The target was a bacterial cupin domain-containing protein.

Target sequence: MTYTPHEGPPETELQQTETGKRAAGPGWFVVNAREAPWERLEGGGQATLLEPKQHRFEQLGVNVHVLSPGEPSTKYHGESAQEGFLVISGECTLLVEGAERTLRAWDFFHCPAWTHHAIVGAGDGPCAIVMIGHRPDEEIDYPADPAAASYGAAADPPTNSGREAYADWPESAEVAYQEGWLPQVNRG

Starting nanobody, numbered sequentially along the chain: EVQLVESGGGLVQPGGSLRLSCAASGGTFSSYIMGWFRQAPGKEREFVAAIHPKYGGTAYADSVKGRFTISADNSKNTAYLQMNSLKPEDTAVYYCAKLDFGEYEDWGQGTLVTVSS

All structures and binding outcomes here were computational predictions, and none was measured experimentally.

## Mutant 1: position 101

The edit F101L replaced a CDR3 phenylalanine that lay against target R40 and hydrogen-bonded to it through the backbone. Predicted affinity was much lower than for the starting design, which remained the reference. No reliable pose emerged. In this setting, leucine may have been a poor substitute for a flat ring beside the arginine.

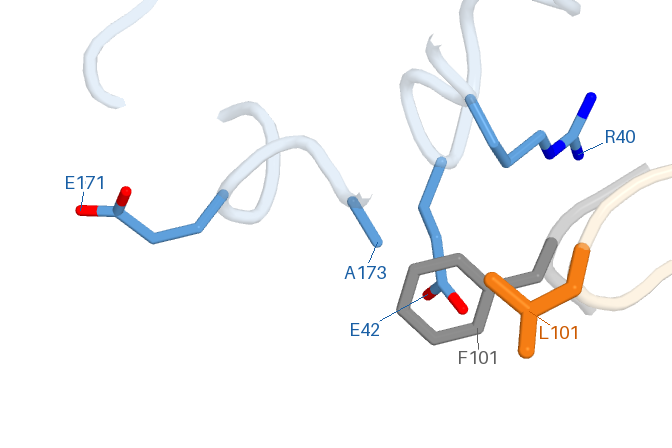
F101L near target R40 and E42, with the old side chain gray, the new one orange and target residues blue. Dashes in these pictures mark polar contacts in a single prediction; the text follows the consensus of the predictions, so the two can differ.

## Mutant 2: position 55

In CDR2, Y55R removed a tyrosine resting on target S150, Y151 and G152. The edit was computed to be strongly unfavorable, and the binder could not be placed with confidence. A flexible, charged side chain presumably could not reproduce the ring's packing on this uncharged patch.

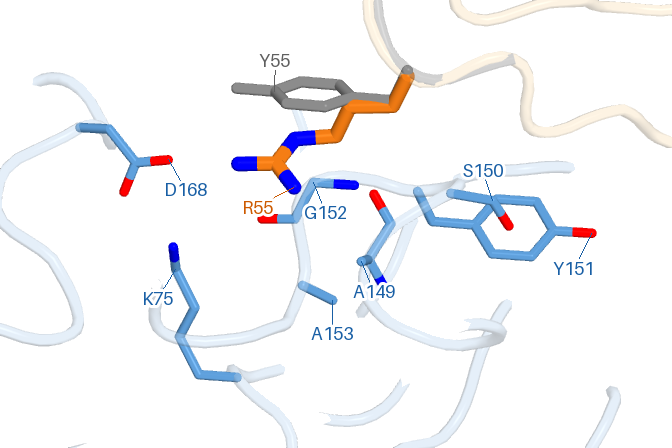
Y55R beside target S150, Y151 and G152.

## Mutant 3: positions 52, 56 and 99

H52R, G56R and L99I were made together. Binder H52 had hydrogen-bonded to the backbone of target G70 and touched Y151, while binder G56 grazed target S150 and binder L99 met target E71. Predicted affinity fell sharply, leaving no dependable pose. The long arginines may have crowded CDR2, although no single edit could be blamed.

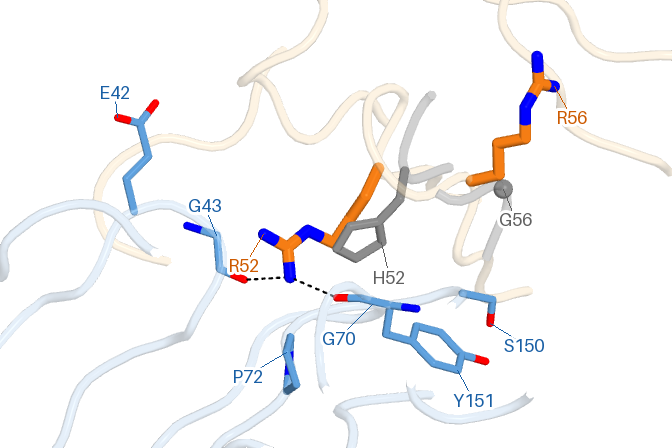
H52R and G56R near target G70, S150 and Y151.

## Mutant 4: positions 52, 57 and 59

H52Y, G57L and A59M all enlarged CDR2 residues. Besides the histidine contacts just described, they affected a backbone-to-backbone hydrogen bond from binder G57 to target S150 and the packing of binder A59 on target P69. The combination was computed to be highly unfavorable. Its placement was uncertain, possibly because added bulk prevented the loop's close approach.

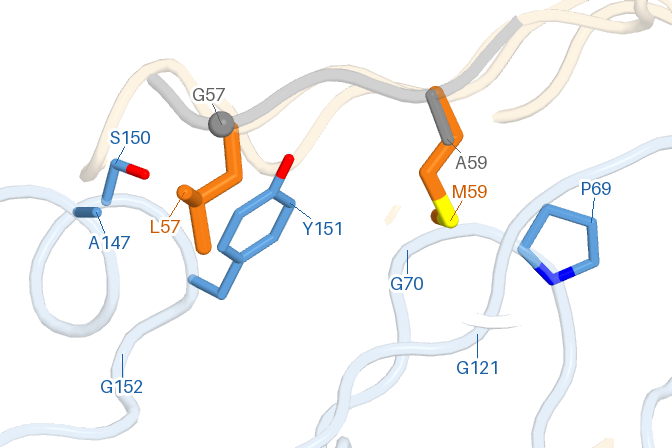
A59M and G57L near target P69, S150 and Y151.

## Mutant 5: position 99

L99F put an aromatic ring in place of the CDR3 leucine that contacted target E71. The result was a much lower predicted affinity and no credible pose. The rigid ring was probably too large or wrongly shaped for this space.

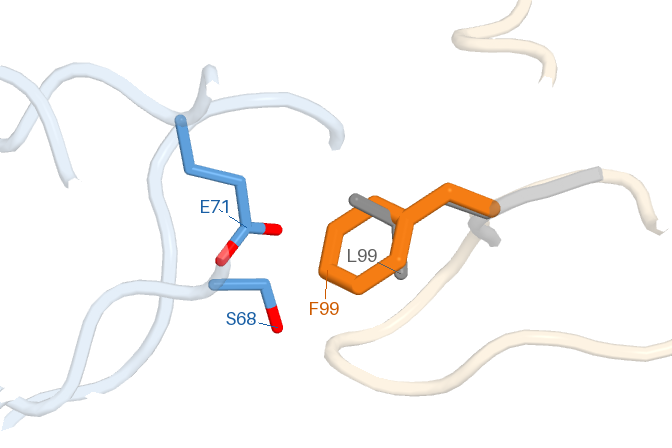
L99F beside target S68 and E71.

## Mutant 6: position 57

G57M changed only the glycine whose backbone bonded to target S150. This edit was computed to be very unfavorable, with no well-defined complex. Glycine permits tight approaches and unusual backbone angles, and methionine may have denied the loop either.

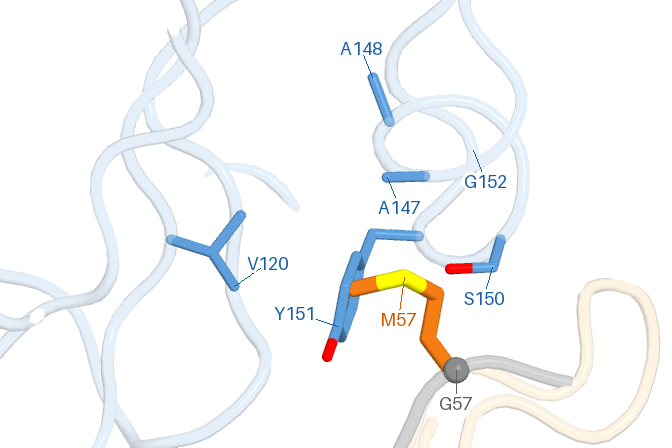
G57M near target S150, Y151 and G152.

## Mutant 7: positions 57, 100 and 103

G57Q altered the same glycine, alongside D100W and E103D in CDR3. Binder D100 had sat near the like-charged target E42, while binder E103 formed a salt bridge with target R40 and a hydrogen bond with Q178. Predicted affinity dropped steeply, and no pose was trustworthy. Losing the glycine might have sufficed, though the bulky tryptophan or shorter acid could have contributed.

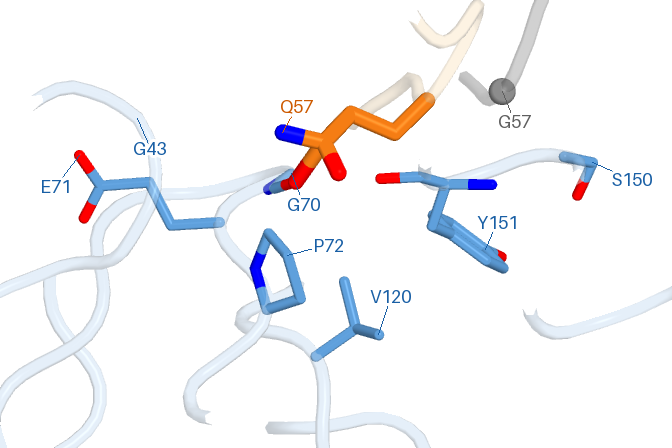
G57Q near target G70, S150 and Y151.

## Mutant 8: positions 100, 101 and 103

D100P, F101A and E103S replaced the CDR3 residues facing target E42, R40 and Q178. Together they were computed to be strongly unfavorable. The binder found no convincing position, perhaps because both the ring and the acid that engaged target R40 were gone, while proline constrained the loop.

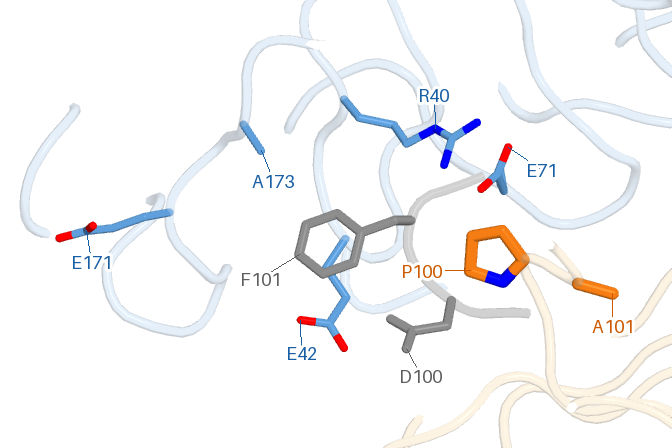
D100P and F101A near target R40 and E42.

## Mutant 9: positions 32, 56 and 99

Y32L, in CDR1, accompanied G56S and L99Y. The original residues had brushed target E42, brushed S150 and packed against E71, respectively. Predicted affinity was far lower, again without a reliable pose. The result echoed L99F and was consistent with a poor fit for rings at 99, but did not isolate that edit.

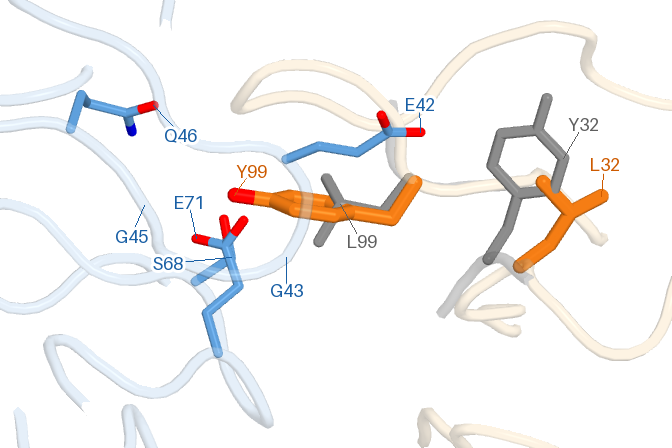
L99Y and Y32L near target E42, S68 and E71.

## Mutant 10: position 33

I33L shifted the branch point of a CDR1 side chain that touched target E71. Predicted affinity was higher, and this mutant became the reference. The leucine lay against target G70, and binder Y32 now packed on target E42. The altered shape probably let CDR1 settle more closely while preserving its hydrophobic character.

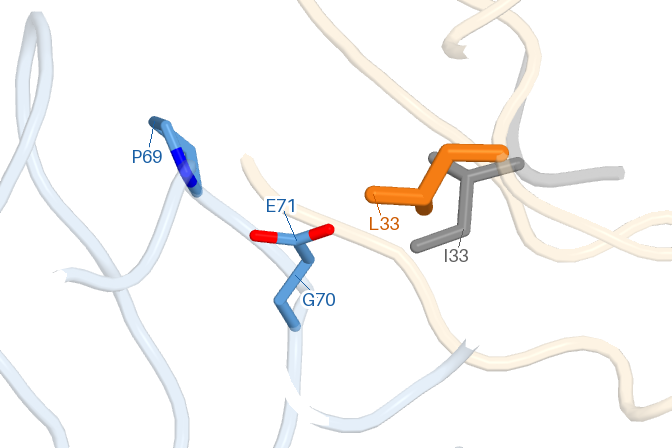
I33L beside target P69, G70 and E71.

## Mutant 11: positions 33, 101 and 103

L33Q, F101G and E103I replaced residues that, in the new reference, contacted target G70, R40 and Q178, respectively. The set was computed to be highly unfavorable and was discarded. With no dependable pose, the cause was unclear, though a polar residue at 33 and no side chain at 101 could each have weakened packing.

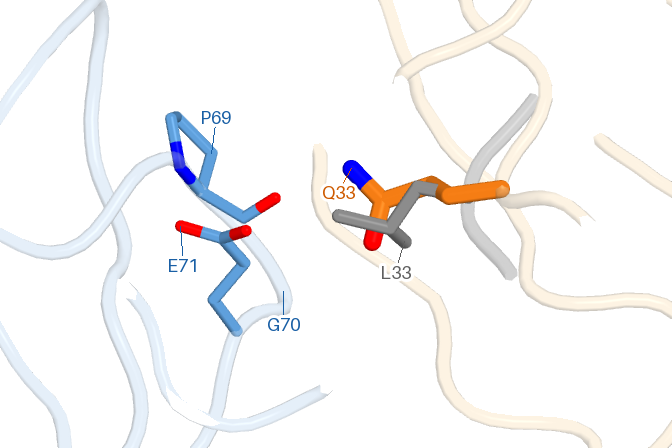
L33Q beside target P69, G70 and E71.

## Mutant 12: positions 55, 101 and 103

Y55R and F101L were combined with E103L. In the reference, binder Y55 covered target S150 to G152 and hydrogen-bonded to D168, binder F101 met target R40, and binder E103 met target Q178. Predicted affinity was much higher, making this mutant the reference.

The binder had shifted. Its R55 hydrogen-bonded to the backbone of target G43 and lay against W169. Binder L101 packed on target Q178 and made a backbone hydrogen bond to W181, while binder L103 covered target G180 and W181. Binder H52 lost its contacts, but T58 paired with the target backbone at S150 and A59 reached target Y151.

Y55R and F101L had each been unfavorable alone in the starting design, so their value apparently depended on context. The new pose plausibly suited them by offering tryptophan surfaces to arginine and leucine, although no edit could take sole credit.

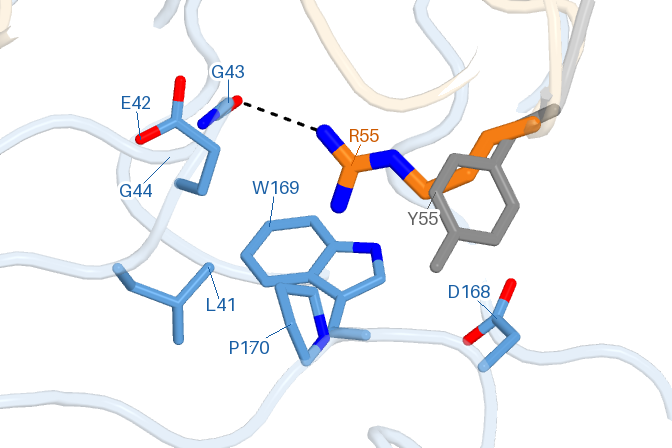
Y55R near target G43 and W169, with the old binder overlaid on the new pose.

## Mutant 13: positions 55, 56 and 103

R55Y, G56Q and L103H changed the arginine at target G43 and W169, the glycine skimming S150, and the leucine on G180 and W181. They were computed to be very unfavorable and were not kept. The pose moved back toward the earlier arrangement, with binder Y55 again at target S150 to G152 and D168. Binder H103 hydrogen-bonded to target Q178, and binder Q56 made only glancing contact with target S150. These interactions seemingly did not compensate for the lost tryptophan packing.

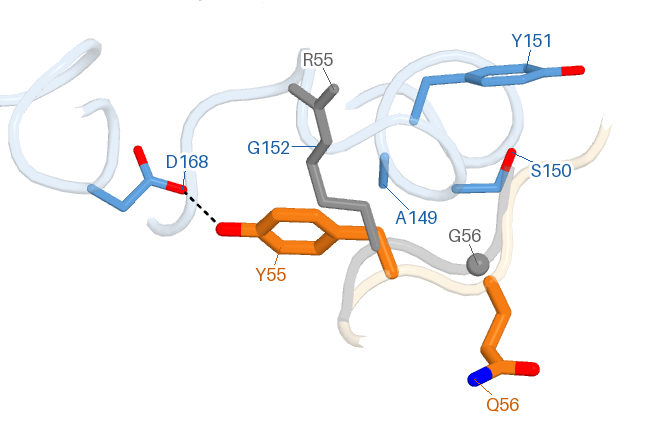
R55Y and G56Q near target S150, Y151 and D168.

## Mutant 14: positions 34, 100 and 105

M34I in CDR1, with D100T and E105S in CDR3, replaced residues lacking any persistent target contact. Predicted affinity rose, and all three edits entered the reference. Binder T100 only grazed target E42, the other two remained out of contact, and binder L99 gained packing on target S68. Removing negative charge near an acidic target may have helped, but the contacts did not clearly explain the gain.

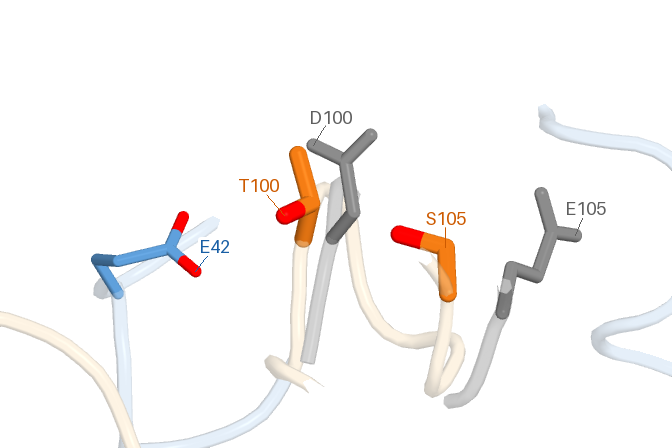
D100T and E105S, shown with target E42.

## Mutant 15: positions 33, 101 and 104

L33A and L101G trimmed leucines then contacting target E71 and target Q178 and W181, respectively. Y104W enlarged a CDR3 tyrosine that packed on target P69 and hydrogen-bonded to its backbone. Predicted affinity was far lower, and the reference stood. No secure pose remained, possibly reflecting lost leucine packing, loss of the tyrosine hydroxyl, or both.

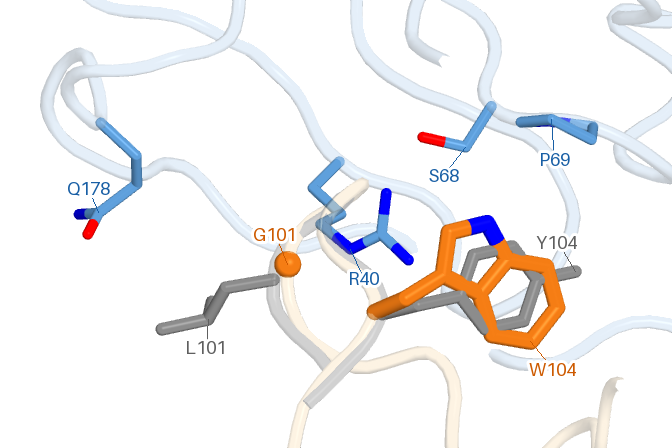
L101G and Y104W near target P69 and Q178.

## The resulting design

Mutant 14 was the best overall, carrying I33L, M34I, Y55R, D100T, F101L, E103L and E105S. Its interface was modelled with confidence, and its predicted affinity was much higher than that of the starting design.

Final sequence: EVQLVESGGGLVQPGGSLRLSCAASGGTFSSYLIGWFRQAPGKEREFVAAIHPKRGGTAYADSVKGRFTISADNSKNTAYLQMNSLKPEDTAVYYCAKLTLGLYSDWGQGTLVTVSS

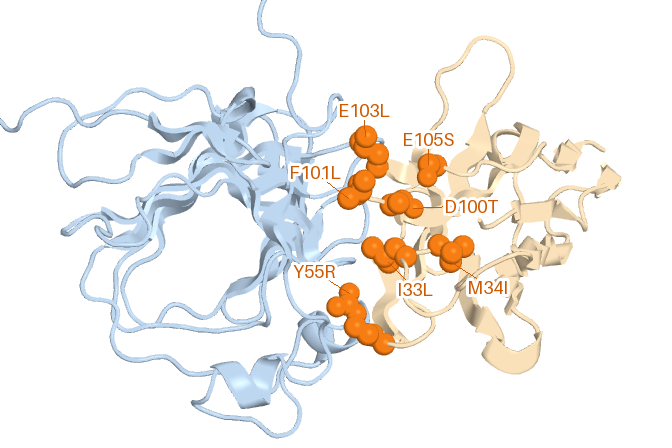
The final complex, with the target pale blue, the binder pale orange and side chains differing from the start as orange spheres.

## What the predictions favored

The predictions favored binder leucines at 101 and 103 against target Q178 and W181, together with arginine at 55 reaching target G43 and W169. These residues were favorable as a set. At the target loop from S68 to E71, the preferred binder had leucines at 33 and 99 and retained Y104 and framework F47 against target P69. Binder T58 and A59 held target S150 and Y151, Y32 met target E42, and K65 formed a salt bridge with target E100. Small neutral residues at binder positions 100 and 105 were favored in combination with I34.

The predictions argued against a ring at binder position 99, a long side chain in place of G57, and introducing Y55R or F101L alone into the starting design. Enlarging G56 and reducing 101 to alanine or glycine also appeared best avoided, although those edits were only tested alongside others.